# Mutating a minibinder against a thioredoxin domain-containing protein

The target is a thioredoxin domain-containing protein.

Target sequence: MNQLENQQQLDALKQDKEAVLILFGGANCGVCQTIKPQIFDKFSVKFPKLEMVYIDCEQLQEVCAQHGVFSLPVVQVFFMGQKFIEEIRGFSLIALEQEIEKTYAKMNG

Starting binder sequence: GPPGEKYYVEDLKGNKIEVESEEEEKIKKAEYEMMKKMGLTYEDSVDPEKYKKFYKTPSMRKLLKLLLSLLQ

Computed backbone of the complex, before any changes:
């Protein structure tokens, strides 16, 4: 999962990709470090066109604040440049997967 | 939205446009962002023929499907 270095990289992905998953985390967030490979390994197989990126909120504090991220972890999924899914802290990866599946079905239906 | 609450969106020139609901605000913001992404100008956004063409694009049709599903 690619870690972004600045907001311009994120804005380009939102502009260029139909779907972007953002994992907001931090180096001192043990849950974030645990779920990061779990999300990538499962979702890259199931959603091969889903772009997945990681944002370290200790490094990119303003980017996280601008996205309304005030606790960790957070997942936001953008489709066609707009946020349609947000999961905060103790979310289920199975529920997240189901929401992504449902949103793709609506977009392509 | 609640009675008495006002909602606003900025057009491609930055003018504030009053809208009637939070739902309309969300749709209009997404619409203007998509127009910016496609390189449309303010003049394009107020031209009825250019506006009609914009809504027929695959990208806008996908976005509209998603936005309308949230309102239902």

All structures and binding outcomes described here are computed predictions, and none has been measured in an experiment.

1. The modeled complex suggests that L66I greatly loosens binding compared with the starting design, which remains the current lead. Binder Leu66, on helix 4, lies against the target's Phe79, Phe84, Thr103, Lys106 and Met107, whereas the variant cannot be placed reliably. Isoleucine is similarly hydrophobic but branches nearer the backbone, a shape that may fit poorly with its present neighbors.

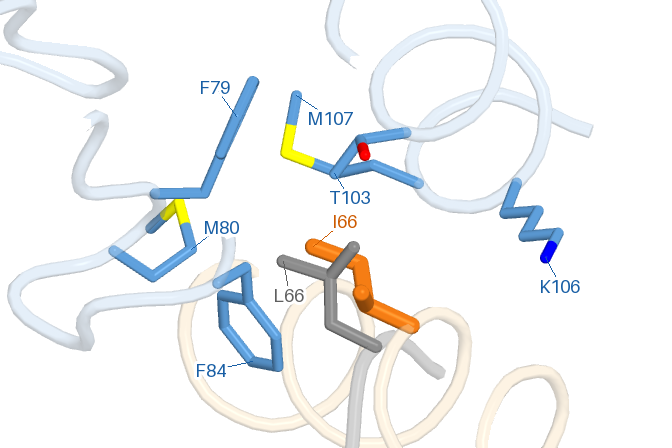
L66I near target Phe79, Phe84 and Met107, with the old side chain gray, the new one orange and target residues blue. Throughout, dashed lines are the polar contacts of just the one model drawn; the text counts only contacts that most of the models share.

2. Taken as a whole, the L66I/S69L/Q72E variant is predicted to bind about as tightly as the current lead, and it is not adopted. Binder Ile66 keeps the leucine's partners and adds target Met80. Binder Leu69 reaches beyond target Lys106 to Lys102 and Thr103, and binder Glu72 grazes that same Lys102, but binder Leu67 loses its packing against target Phe84. One or both added mutations apparently offset the cost of L66I.

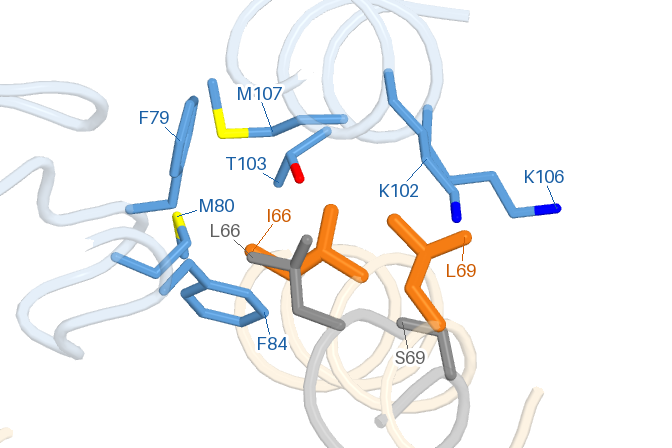
L66I and S69L beside target Met80, Phe84, Lys102, Thr103 and Lys106.

3. Relative to the current lead, L66F makes the predicted interaction much weaker. The binder's leucine nestles between the target's strand residues Phe79 and Phe84 and its nearby helix, but phenylalanine yields no dependable arrangement. A rigid ring is plausibly too bulky for this space.

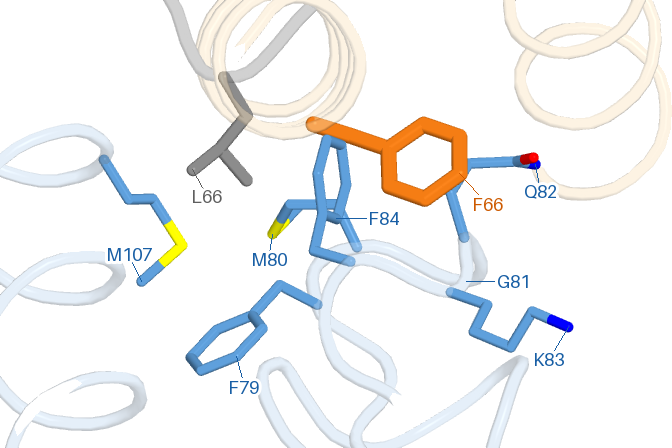
L66F laid onto the earlier design's pose, near target Phe79, Met80, Phe84 and Met107.

4. K62Y comes out as far looser in predicted binding than the current lead. Binder Lys62 forms a salt bridge with target Glu18 and rests against target Met80 and Met107. With tyrosine the binder's position becomes uncertain, perhaps because a neutral ring cannot replace the charge pair.

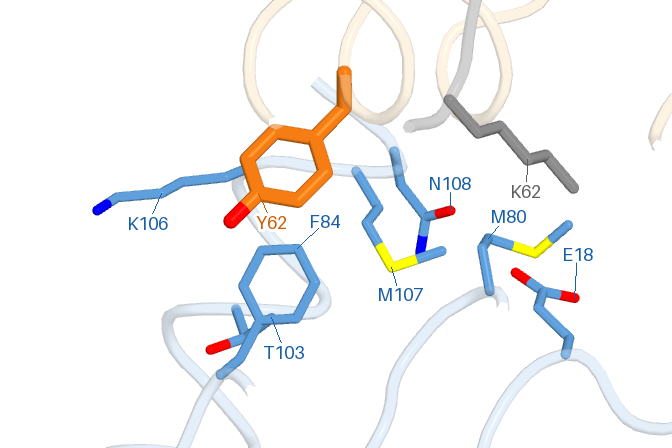
K62Y with target Glu18, Met80 and Met107.

5. In this binder, K37L is predicted to reduce binding. Lys37, on binder helix 1, touches target Gln15 and donates a hydrogen bond to its backbone. A leucine side chain has no donor, which may explain why the variant lacks a well-defined complex.

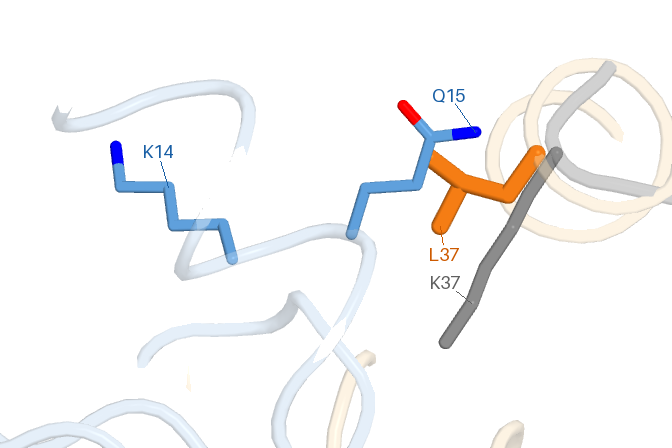
K37L laid onto the earlier design's pose, beside target Lys14 and Gln15.

6. Modeling suggests that L66I/L67M/S69L loosens binding, so the starting design still leads. Binder Ile66 again adds target Met80, binder Met67 meets target Phe84 as the leucine did, and binder Leu69 adds target Thr103. These contacts do not explain the decline. Nor does round 2 isolate L67M, since that variant also carries Q72E.

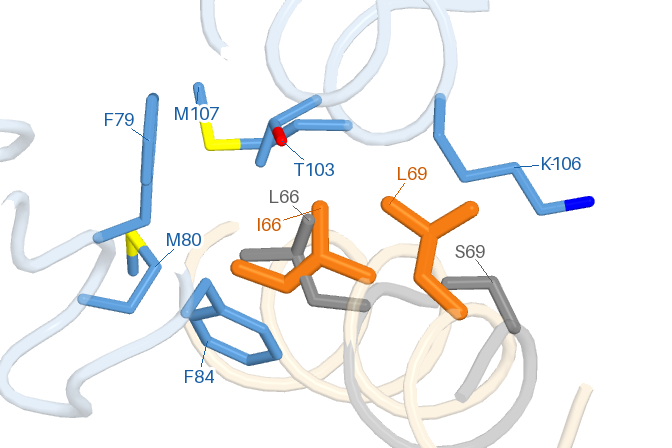
L66I and S69L near target Met80, Phe84, Thr103 and Lys106.

7. The L66I/S69L/L70W variant is predicted to bind more tightly than the current lead, and it takes over with all three mutations. Binder Leu70 touches only target Phe84, while Trp70 spans both that ring and target Gln82. Binder Ile66 trades target Thr103 for Met80, and binder Leu69 covers target Thr103 and Lys106. Nearby, binder Leu68 gains target Lys106 as binder Leu67 eases away from target Phe84. Comparison with rounds 2 and 6 hints that the broad indole usefully covers the target's strand, although no variant tests L70W alone.

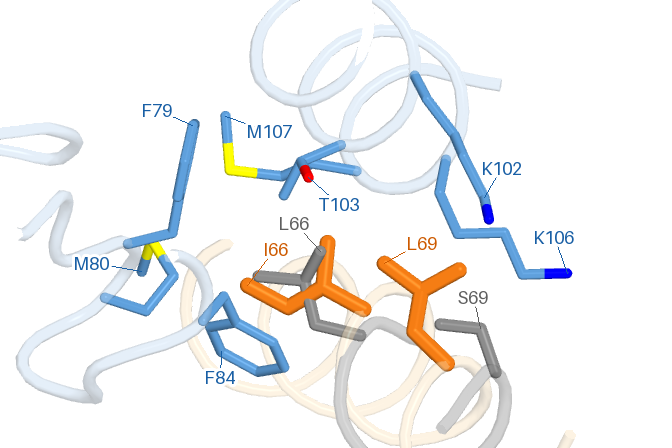
L66I and S69L among target Phe79, Met80, Phe84, Thr103 and Lys106.

8. Against the new lead, M34H/K37T/K62H makes the computed interaction far weaker, with no trustworthy placement. In the lead, binder Met34 lies on target Met80, binder Lys37 bonds to the backbone of target Gln15, and binder Lys62 pairs with target Glu18. Threonine is short, and histidine is polar but mostly uncharged, so all three contacts could suffer. Their shares cannot be separated.

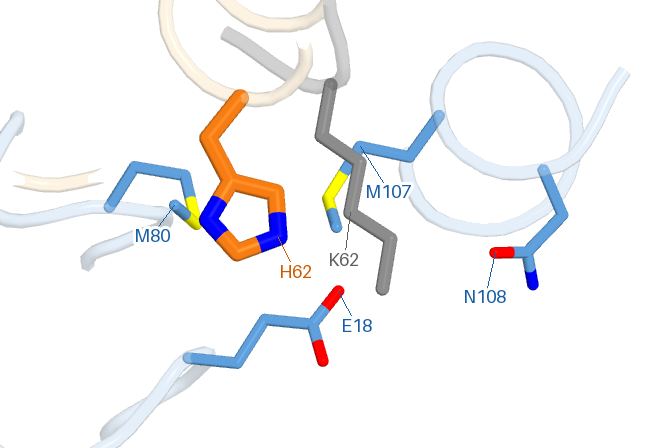
K62H beside target Glu18, Met80 and Met107.

9. S59E/K65F/I66K registers as much looser in modeled binding than the current lead. Binder Ser59 only brushes target Met80, binder Lys65 rests on target Met107 and hydrogen-bonds to the backbone of target Gly109, and binder Ile66 occupies the hydrophobic center. The variant finds no convincing position. Burying a charge at binder position 66 is one likely cost, but the other mutations may contribute.

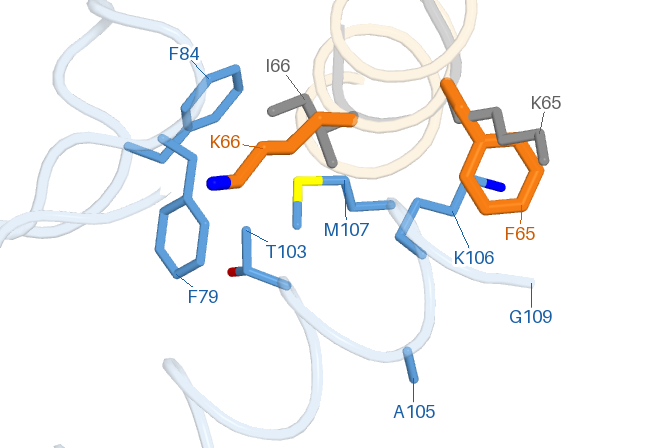
I66K and K65F laid onto the earlier design's pose, near target Phe79, Phe84, Met107 and Gly109.

10. In this binder, M34F is expected to reduce binding sharply. Binder Met34 presses against target Met80, and with phenylalanine the complex is no longer clearly defined. The flexible methionine may adapt to its partner in a way that a flat, wider ring cannot.

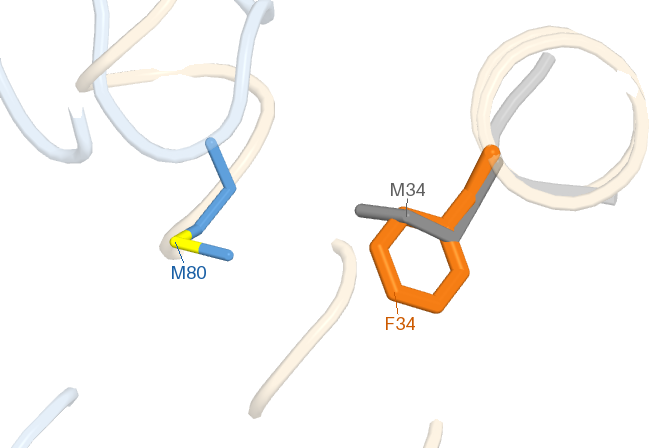
M34F laid onto the earlier design's pose, next to target Met80.

11. The model suggests that L63A/K65L/L68D greatly loosens binding versus the current lead, leaving the bound geometry in doubt. Binder Leu63 ordinarily meets target Met80, binder Lys65 holds target Met107 and Gly109, and binder Leu68 lies along target Lys106. The mutations remove nonpolar surface at two positions and a hydrogen-bond donor at the third, and any of these losses could matter.

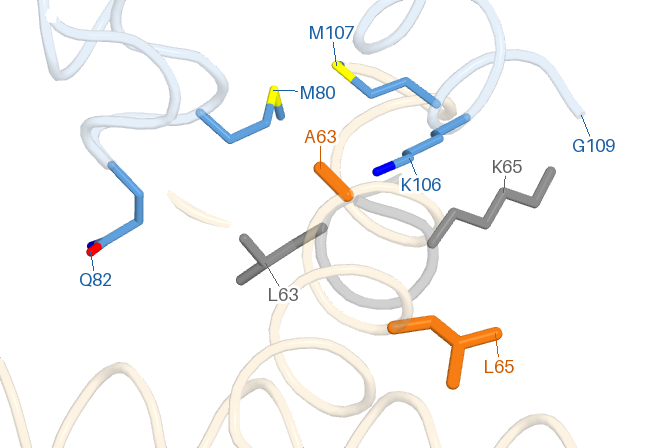
L63A and K65L with target Met80, Met107 and Gly109.

12. The A30R/I66L/L67V variant is expected to bind far less tightly than the current lead. Beforehand, binder Ala30 sits against target Gln82, binder Ile66 fills the central patch and binder Leu67 skims target Phe84; afterward, no contacts can be assigned with confidence. Leucine serves at position 66 in the starting binder, so crowding by arginine or valine's poor helix propensity seems a likelier cause, though none is isolated.

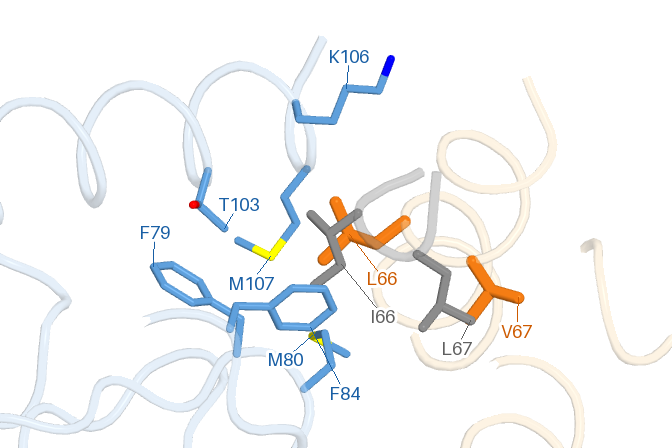
I66L and L67V laid onto the earlier design's pose, near target Phe79, Met80 and Phe84.

13. Relative to the current lead, L67M makes the predicted interaction stronger, and the mutation is carried forward. Both side chains make only glancing contact with target Phe84, so the contacts leave the gain unexplained. The same mutation belongs to the losing combination of round 6, which lacks binder Trp70, and its value may depend on its neighbors.

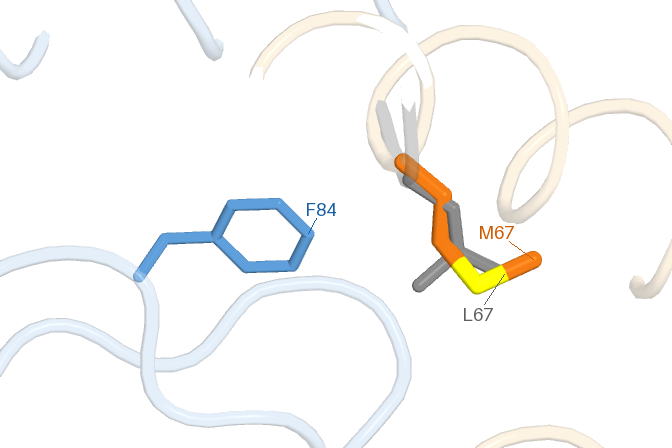
L67M beside target Phe84.

14. L63W is flagged as far looser in computed binding than the current lead. Binder Leu63 fits against target Met80, while the tryptophan variant has no reliable docking position. The large indole, accommodated at binder position 70, may simply lack room here.

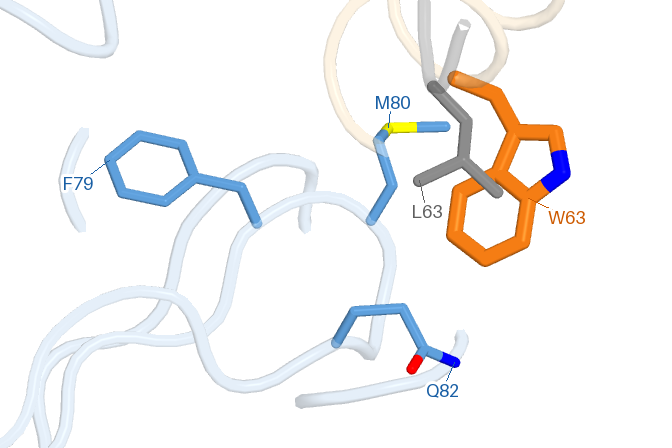
L63W near target Phe79, Met80 and Gln82.

15. In this binder, Q72E is predicted to boost binding, and it joins the current lead. Neither glutamine nor glutamate at the binder's C-terminus keeps a steady contact with the target, so direct interactions do not account for the result. Longer-range attraction to target Lys102 and Lys106 is one possibility.

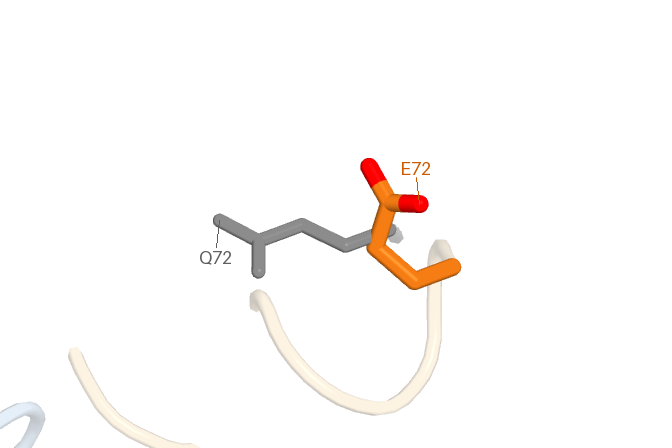
Q72E, with no target residue close enough to be drawn.

16. The prediction for L63E is much looser binding than the current lead, which stays unchanged. The contact between binder Leu63 and target Met80 gives way to an uncertain complex. Glutamate would presumably have to shed water against a nonpolar partner, and together with round 14 this suggests that both size and hydrophobicity matter here.

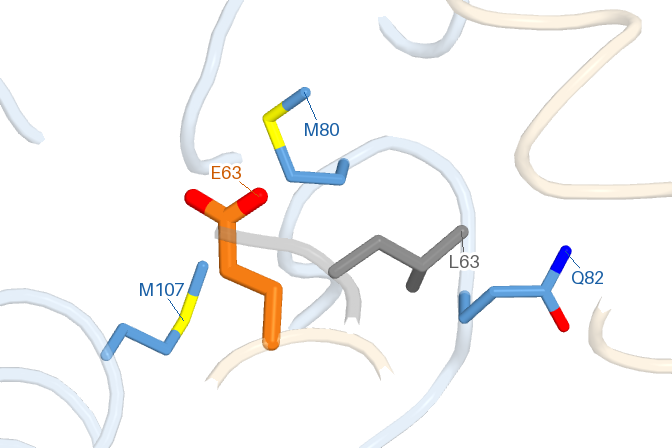
L63E beside target Met80, Gln82 and Met107.

The best design overall is the lead from round 15, which carries L66I/L67M/S69L/L70W/Q72E. It is predicted to bind far better than the starting design, and its interface is modeled with confidence.

Final binder sequence: GPPGEKYYVEDLKGNKIEVESEEEEKIKKAEYEMMKKMGLTYEDSVDPEKYKKFYKTPSMRKLLKIMLLWLE

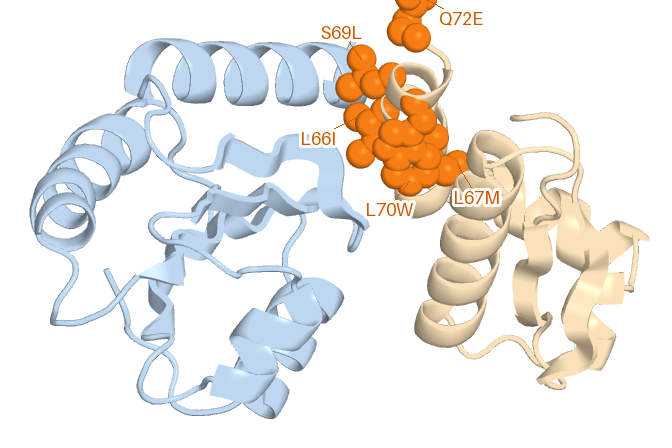
The whole final complex, with the target pale blue, the binder pale orange and the side chains that differ from the start as orange spheres.

The predictions favor a binder whose helix 4 lays closely fitted nonpolar side chains over target Phe79, Met80, Phe84 and Met107. On the binder, this means leucine at position 63 and a medium-sized aliphatic residue at 66, where isoleucine fares well only in variants that also carry Leu69. In the favored combination, binder Leu68 and Leu69 lie against target Lys106, and binder Trp70 covers target Gln82 and Phe84. In that setting, binder Met67 and Glu72 each improve predicted binding with little or no direct contact.

Around this center, the favored designs retain the polar links from binder Lys62 to target Glu18, from binder Glu33 to target Gln82, and from binder Lys37 and Lys65 to the target backbone at Gln15 and Gly109. They also keep the binder's small Ala30 and flexible Met34. Of these, only Met34, Lys37 and Lys62 are tested individually. The predictions argue against aromatic replacements at binder positions 34, 62, 63 and 66, against negative charge at 63, and against trading the hydrogen-bonding lysine at 37 for a purely nonpolar side chain.